# Designing a minibinder against anaerobic ribonucleoside-triphosphate reductase-activating protein

Target sequence: MGSVLRLAGVAEDSIVDGPGLRLAIFVQGCPHNCPGCHNPETHDSSGGYDFSVEDIIQKLQKNPLLDGITLSGGEPLCQPVPLVQLALSAQKMGKNVWLYTGFTWEQVLQMREKDDAVRALLDQVDVLVDGPFIQSQRSLELHFRGSSNQHLIDVQKSLEADIDHPILWE

Starting binder sequence: QTEYERFADLFTRLLKIAKRIYENGGYDESIIKEIKDLFYNATAEEAKLIRDALKALESGDLEEFFRLLKSLIKKLIERAEKYRYR

This is the structural model for those sequences.
Amino acid sequence: MGSVLRLAGVAEDSIVDGPGLRLAIFVQGCPHNCPGCHNPETHDSSGGYDFSVEDIIQKLQKNPLLDGITLSGGEPLCQPVPLVQLALSAQKMGKNVWLYTGFTWEQVLQMREKDDAVRALLDQVDVLVDGPFIQSQRSLELHFRGSSNQHLIDVQKSLEADIDHPILWE
Amino acid sequence: QTEYERFADLFTRLLKIAKRIYENGGYDESIIKEIKDLFYNATAEEAKLIRDALKALESGDLEEFFRLLKSLIKKLIERAEKYRYR
Repeated sequence: MGSVLRLAGVAEDSIVDGPGLRLAIFVQGCPHNCPGCHNPETHDSSGGYDFSVEDIIQKLQKNPLLDGITLSGGEPLCQPVPLVQLALSAQKMGKNVWLYTGFTWEQVLQMREKDDAVRALLDQVDVLVDGPFIQSQRSLELHFRGSSNQHLIDVQKSLEADIDHPILWE
Repeated sequence: QTEYERFADLFTRLLKIAKRIYENGGYDESIIKEIKDLFYNATAEEAKLIRDALKALESGDLEEFFRLLKSLIKKLIERAEKYRYR
């Protein structure tokens, strides 16, 4: 039985979920309960539907215009195991991997220390958009993030350098 | 029809055409007609890219065809950014 992922939805050709043209994967289940969340329907862990990781990989294979894959939704770090497979496949195809999380970088590093799947997933992520959406810090001028508390983190450079002082992507 | 709707129509049609050509490894007369229909909602710069892409496709140069389509997608994304805050 191949890996499955509990999904809220898929946007096969998104221009609003990261740079360029994205295969955007919105996972189901989110513990954060951010006020004003853009995806409140993704919070219930009993919602959504199961979907084959291999079928997602096929969507990526069949579209030569995609620049990469965006892992978003609810909280992707709550399903790290199937996402490792997907991220590895994207990297093998030369497609970049963006991940949106409601956890802060510090929290992500703590999860990485305790969970081998989270560690393996982060090794395959190019850019992490960290932090919860905070409505009072919302700005329409922000590129690829909803509120100013969030950071676009170059994961590989940050992990190679001093992980306590993340290097921002841009 | 709004400018966003014109953009969305062009964008959607382009992606559909690209996927069909990629899956088939080639084209037929119906695909050529669909590519020519892209001009309807295209800007001048986009139209030049469509014309060049059609020429590449008809010459059998699929690598150049997809390279030009990626450039067209980049232009379309730039155009879409003008509508995000309206």

All structures and binding effects here are computed by a model rather than measured.

## Tyr22 to Val, Glu23 to Asp, Leu69 to Met, Ile73 to His

These substitutions are predicted to reduce binding sharply from the starting design, our reference. In the reference, binder Tyr22 rests against target Lys62 and Pro64, and binder Ile73 against target Leu65, while binder Glu23 and Leu69 only graze the target. The mutant cannot be placed reliably, so its contacts are unknown. A shorter valine and a more polar histidine may both weaken nonpolar packing.

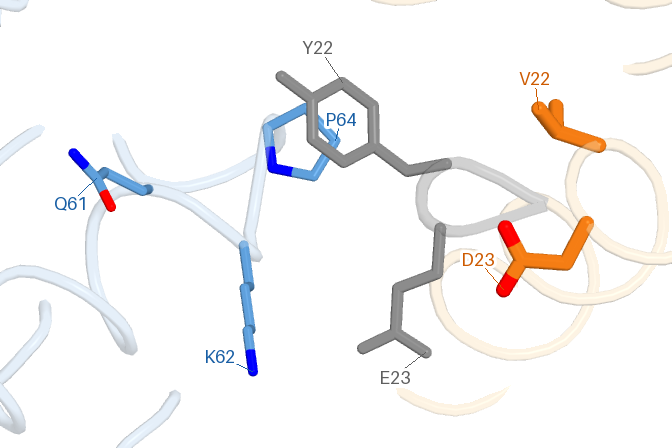
Tyr22 to Val and Glu23 to Asp on the reference pose near target Gln61, Lys62 and Pro64, with old side chains gray, new ones orange and target residues blue. Dashes in these pictures mark polar contacts in a single prediction; the description keeps to bonds found in a majority of the models.

## Glu23 to Lys, Lys70 to Arg, Ile73 to Trp

Our read on this mutant is a large predicted loss of affinity. Binder Lys70 and Ile73 both lie against target Leu65 in the reference, with Lys70 also near the like-charged target Lys95. No dependable binding mode emerges after the change. Arginine retains the positive charge, and tryptophan may be too bulky for the space beside target Leu65.

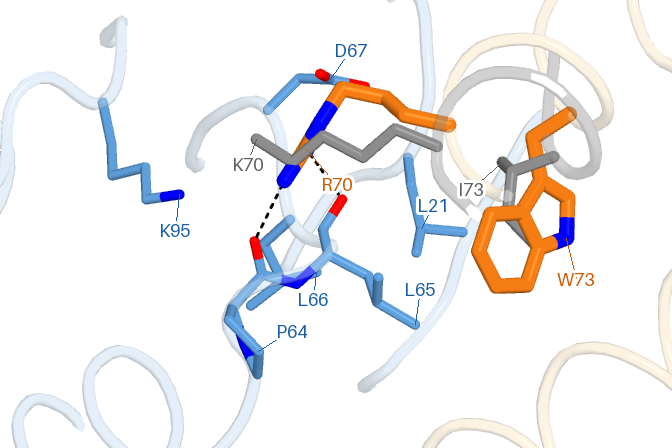
Lys70 to Arg and Ile73 to Trp, with target Leu21, Pro64, Leu65, Asp67 and Lys95.

## Phe11 to Val, Tyr22 to Glu, Ile77 to Ala

Carrying these substitutions, the modelled complex appears far less stable than the reference. Binder Phe11 originally covers target Ile15 and Leu21, binder Ile77 meets target Ile15 and Gly20, and binder Tyr22 reaches target Pro64. The mutant's position is uncertain, but every replacement removes nonpolar surface, which plausibly explains the loss.

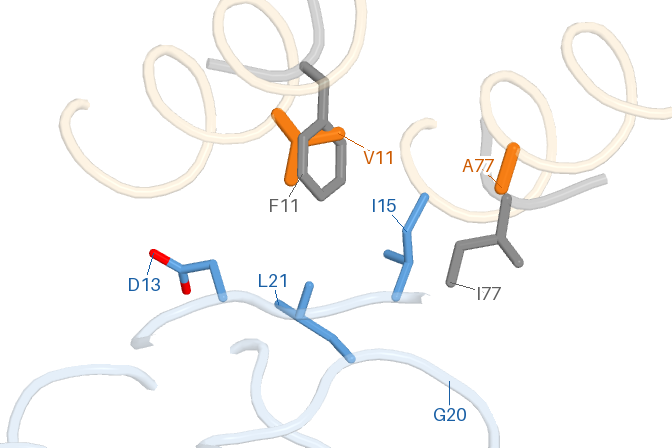
Phe11 to Val and Ile77 to Ala on the reference pose, with target Asp13, Ile15, Gly20 and Leu21.

## Leu15 to Tyr, Ile73 to Trp, Ile77 to Thr, Tyr85 to Met

Against the reference, this mutant is predicted to be much weaker. It alters binder Leu15, which touches target Asp13, and both isoleucines that the fourth helix presents to the target. It also removes binder Tyr85, which hydrogen-bonds to the backbone of target Leu140. With no trustworthy arrangement to inspect, crowding by the new rings is only one possible cause.

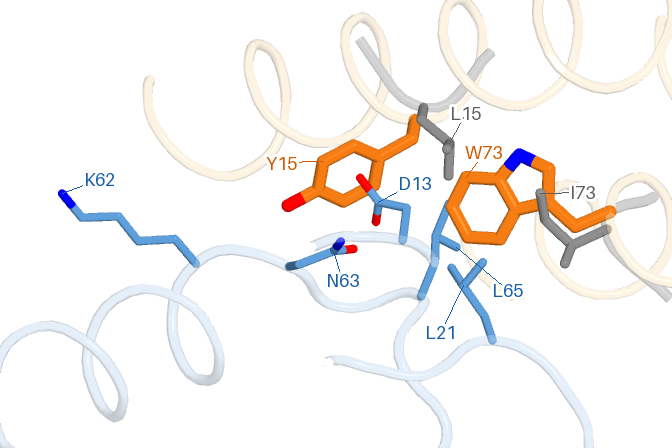
Leu15 to Tyr and Ile73 to Trp on the reference pose, with target Asp13, Leu21, Lys62, Asn63 and Leu65.

## Phe11 to Lys, Leu15 to Ile, Tyr22 to Phe

With these substitutions, the binder is predicted to bind far more tightly, and this mutant becomes the reference. Binder Lys11 gives up phenylalanine's contact with target Ile15 but still touches target Leu21. It also forms a salt bridge with target Asp13 and a hydrogen bond to that residue's backbone. Lysine suits such a boundary because its carbon chain can lie on a nonpolar surface while its tip reaches an acid.

Binder Ile15 keeps the contact with target Asp13 and adds target Leu21, while binder Phe22 keeps target Pro64 and releases target Lys62. Elsewhere, binder Leu69, Ile73 and Lys74 gain contacts with target Leu65, Leu21 and Gly20, respectively. Binder Lys19 loses its salt bridge to target Asp13, and binder Lys70 is no longer close to target Lys95. The interface seems to resettle broadly, so the credit belongs to the combination.

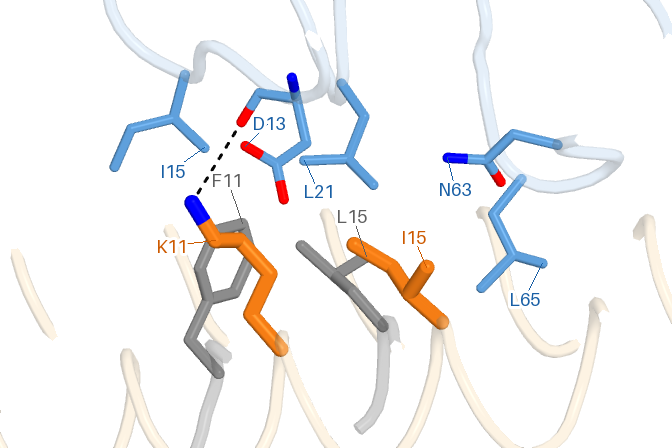
Phe11 to Lys and Leu15 to Ile, with target Asp13, Ile15, Leu21, Asn63 and Leu65.

## Lys19 to Ile, Ile50 to Val, Ile73 to Leu, Glu81 to His

The prediction here is enhanced binding, and all four substitutions enter the reference. Binder Glu81 has no lasting target contact, whereas His81 sits against target Ile15 and hydrogen-bonds to its backbone. A ring with polar nitrogens can do both jobs, making it a plausible contributor. Binder position 19 shifts from target Asn63 to Lys62, Leu73 preserves the contacts with target Leu21 and Leu65, and position 50 stays outside the interface.

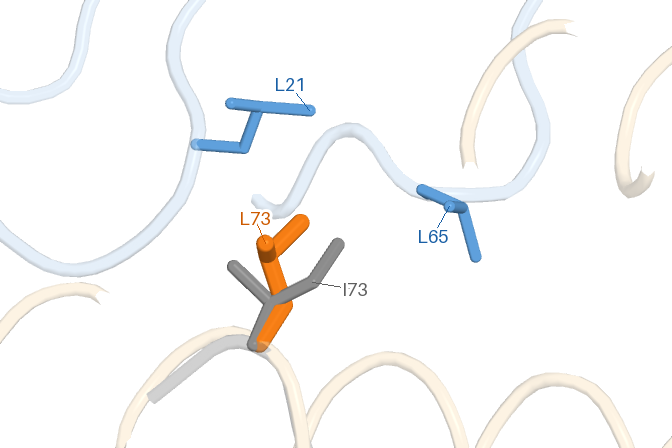
Ile73 to Leu, with target Leu21 and Leu65.

## Leu14 to Ile, Tyr40 to Val, Lys48 to Gln

The model's read is a probable loss of affinity, so the reference stands. Binder Leu14 fits against target Leu65, but Ile14 only brushes it, and binder Leu73 loses target Leu21. Isoleucine branches closer to the backbone, which may spoil the fit. Binder positions 40 and 48 make no consistent target contact before or after, although they could affect the fold.

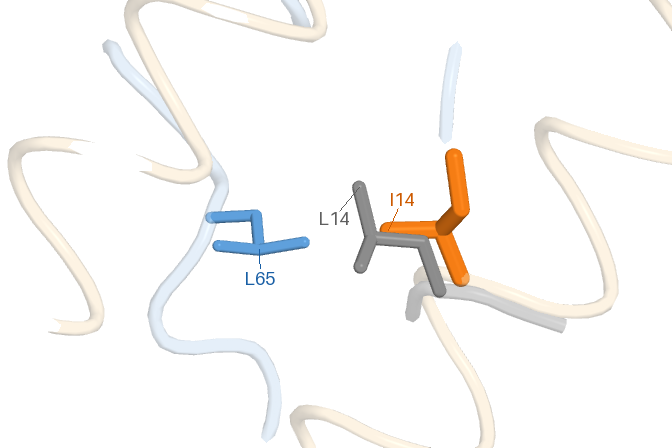
Leu14 to Ile, with target Leu65.

## Tyr4 to Leu, Lys11 to Trp, Ile15 to Gln, His81 to Met

With this set, the predicted complex is much less stable than the reference. Binder Trp11 touches target Ile15 and Leu21 but loses lysine's bonds to target Asp13. Binder Met81 loses the backbone hydrogen bond to target Ile15, and binder Leu4 and Phe7 do not hold that residue either. Binder Gln15 gains hydrogen bonds to target Asp13 and Asn63, yet these apparently do not compensate, perhaps because its amide also lies against target Leu21 and Leu65.

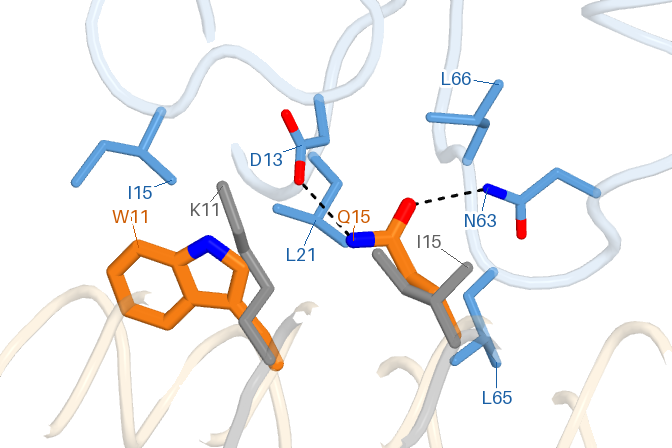
Ile15 to Gln and Lys11 to Trp, with target Asp13, Ile15, Leu21, Asn63, Leu65 and Leu66.

## Ile19 to Glu, Phe22 to Ile, Phe66 to Val, Lys70 to Val

Compared with the reference, predicted binding is far weaker. Binder Phe22 and Phe66 normally both contact target Pro64, with binder Ile19 on target Lys62 and binder Lys70 on target Leu65. The model finds no convincing placement for the mutant. Aromatic rings stack well against proline, so losing both is a reasonable suspect.

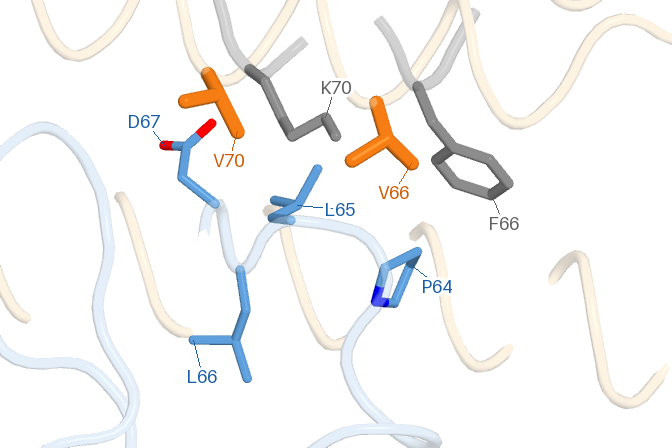
Lys70 to Val and Phe66 to Val on the reference pose, with target Pro64, Leu65, Leu66 and Asp67.

## Gln1 to Met, Ala8 to Met, Glu58 to Lys, Lys74 to Asp

This mutant is expected to bind less tightly than the reference. Binder Lys74 touches target Gly20 and forms a salt bridge with target Asp67, whereas Asp74 puts a negative charge beside that acid. Binder Lys11 and Leu73 also lose target Leu21. These costs seem to outweigh the gains, which include binder Met8 reaching target Ile15 and binder Lys70 hydrogen-bonding to the backbone of target Leu65. Binder positions 1 and 58 remain outside the interface.

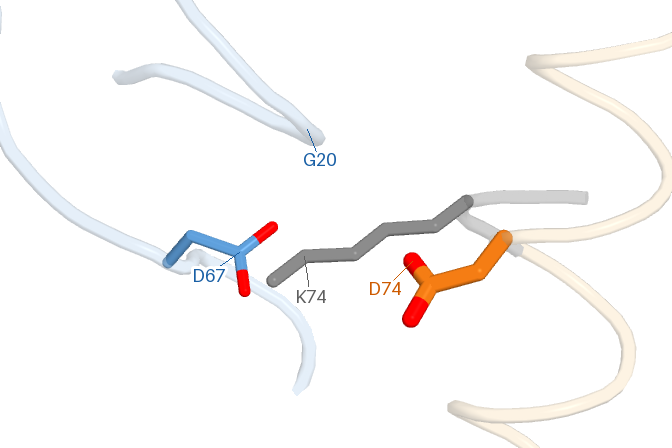
Lys74 to Asp, with target Gly20 and Asp67.

## Lys16 to Ser, Phe66 to Asn, Arg84 to Met

The predicted call is a steep drop in binding. In the reference, binder Lys16 has no regular target partner and binder Arg84 only skims target Val16. That makes the loss of binder Phe66 from target Pro64 the likeliest cause, although the mutant's placement is too uncertain to check.

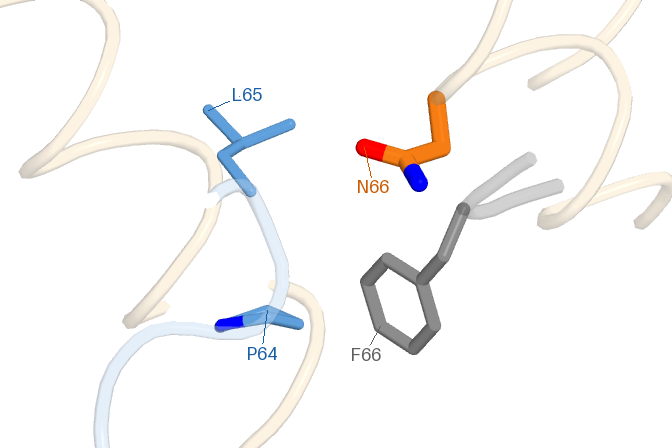
Phe66 to Asn, with target Pro64 and Leu65.

## Phe7 to Leu, Phe22 to Ala, Leu72 to Val, Lys74 to Asp

Our read on these substitutions is a major fall in computed affinity. Binder Leu7 loses phenylalanine's contact with target Ile15, Ala22 offers target Pro64 only a methyl group, and Asp74 again faces target Asp67. Binder Lys70 takes over the salt bridge to that acid, apparently without making up the difference. Binder Leu69 also loses target Leu65, while position 72 stays off the interface.

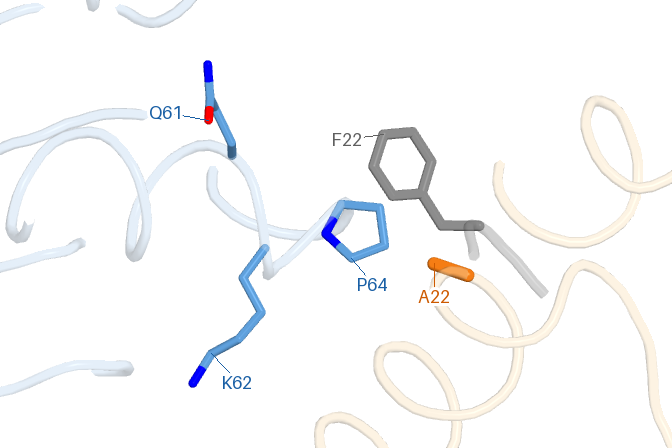
Phe22 to Ala, with target Gln61, Lys62 and Pro64.

## Lys11 to Ala, Ile15 to Phe, Phe66 to Trp, Leu73 to Ala

Carrying these changes, the complex is predicted to be far less stable, and its geometry is unresolved. Alanine cannot reproduce binder Lys11's bonds to target Asp13, and is probably too short to bridge target Leu21 and Leu65 as binder Leu73 does. The larger residues at binder positions 15 and 66 may also crowd target Leu21 and Pro64.

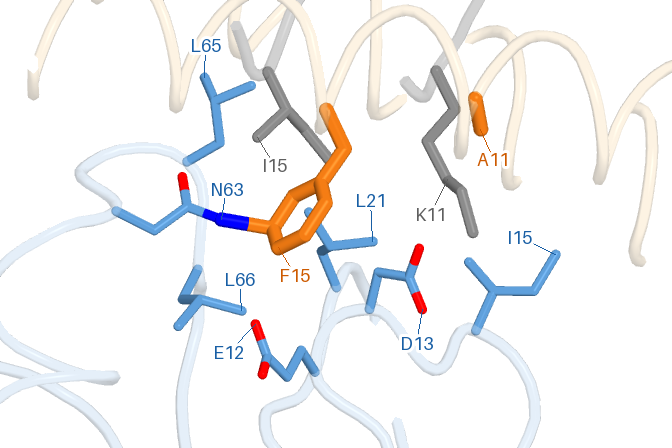
Ile15 to Phe and Lys11 to Ala, with target Glu12, Asp13, Ile15, Leu21, Asn63 and Leu65.

## Phe7 to Val, Lys11 to Ile, Ile19 to Arg, Phe22 to Tyr

Set against the reference, this mutant is much weaker in the model. Binder Ile11 touches target Ile15 but abandons target Asp13 and Leu21. Binder Val7 and His81 lose their packing against target Ile15, and the salt bridge from binder Lys74 to target Asp67 disappears. Binder Tyr22 keeps target Pro64, and binder Arg19 gains a salt bridge to target Glu12, which seems too little to offset the losses.

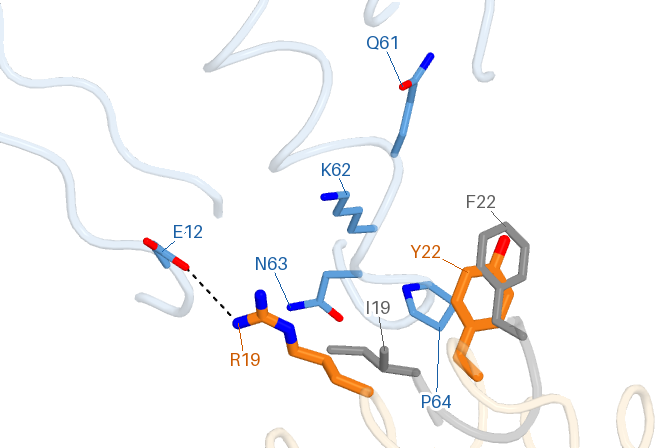
Ile19 to Arg and Phe22 to Tyr, with target Glu12, Gln61, Lys62, Asn63 and Pro64.

## Tyr4 to Pro, Leu14 to Ala, Lys70 to Glu, Leu73 to Ala

With these substitutions, the binder is predicted to hold the target far less tightly. Binder Leu14, Lys70 and Leu73 all contact target Leu65 in the reference, so the alanines probably leave it poorly covered. Proline may also disturb the binder's first helix. The mutant yields no reliable structure of the complex to test either idea.

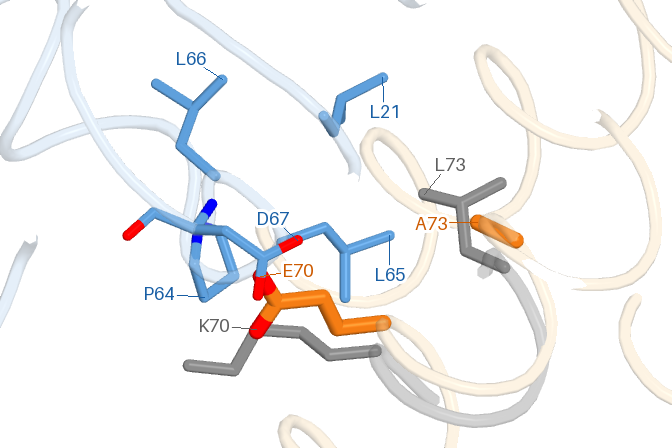
Lys70 to Glu and Leu73 to Ala on the reference pose, with target Leu21, Pro64, Leu65, Leu66 and Asp67.

## Phe22 to Val, Leu73 to Asn, Lys74 to Glu, Arg84 to Met

This combination is predicted to reduce binding greatly, and the model cannot settle on a placement. Judging from the reference, it removes a ring from target Pro64, puts an amide against target Leu21 and Leu65, and brings an acid toward target Asp67. Each could matter more than losing binder Arg84's faint contact with target Val16.

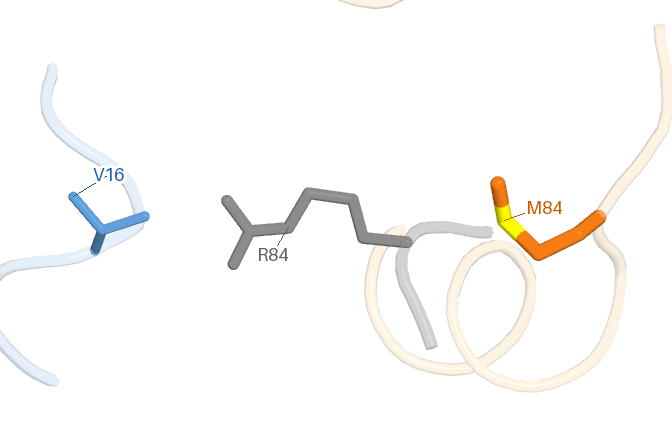
Arg84 to Met on the reference pose, with target Val16.

## What this target wants from a binder

The best design combines Phe11 to Lys, Leu15 to Ile and Tyr22 to Phe with Lys19 to Ile, Ile50 to Val, Ile73 to Leu and Glu81 to His. Its interface is confidently modelled, and it is predicted to bind far better than the starting design.

Final binder sequence: QTEYERFADLKTRLIKIAIRIFENGGYDESIIKEIKDLFYNATAEEAKLVRDALKALESGDLEEFFRLLKSLLKKLIERAHKYRYR

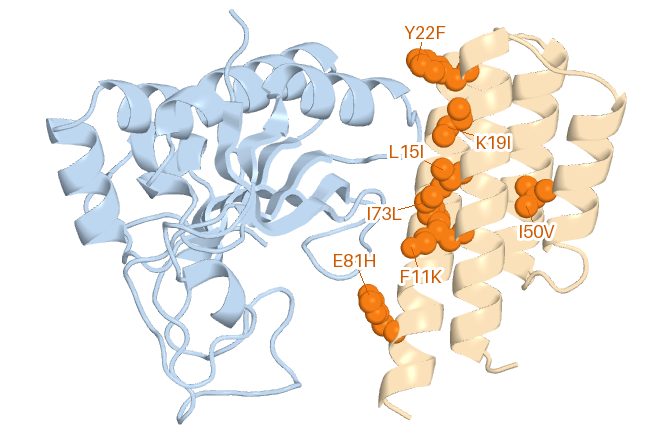
The final complex, with the target pale blue, the binder pale orange and side chains that differ from the start as orange spheres.

The predictions favor close nonpolar packing from the binder's first and fourth helices onto the target's loops. Binder Leu14, Ala18, Leu69, Lys70 and Leu73 surround target Leu65, while binder Ile15 and Leu73 cover target Leu21. Medium-sized aliphatic side chains suit binder positions 14, 15, 73 and 77. Phenylalanines at binder positions 22 and 66 meet target Pro64, and binder Phe7 and Ile77 meet target Ile15.

The favored polar groups each have a specific partner: binder Lys11 with target Asp13, binder Lys74 with target Asp67, and binder His81 with the backbone of target Ile15.

Because every mutant carries several substitutions, the cautions are inferences. The predictions argue against an acid at binder position 74, a nonpolar replacement for Lys11, smaller side chains in place of the phenylalanines at 7, 22 and 66, and a tiny, polar or very bulky residue at 73.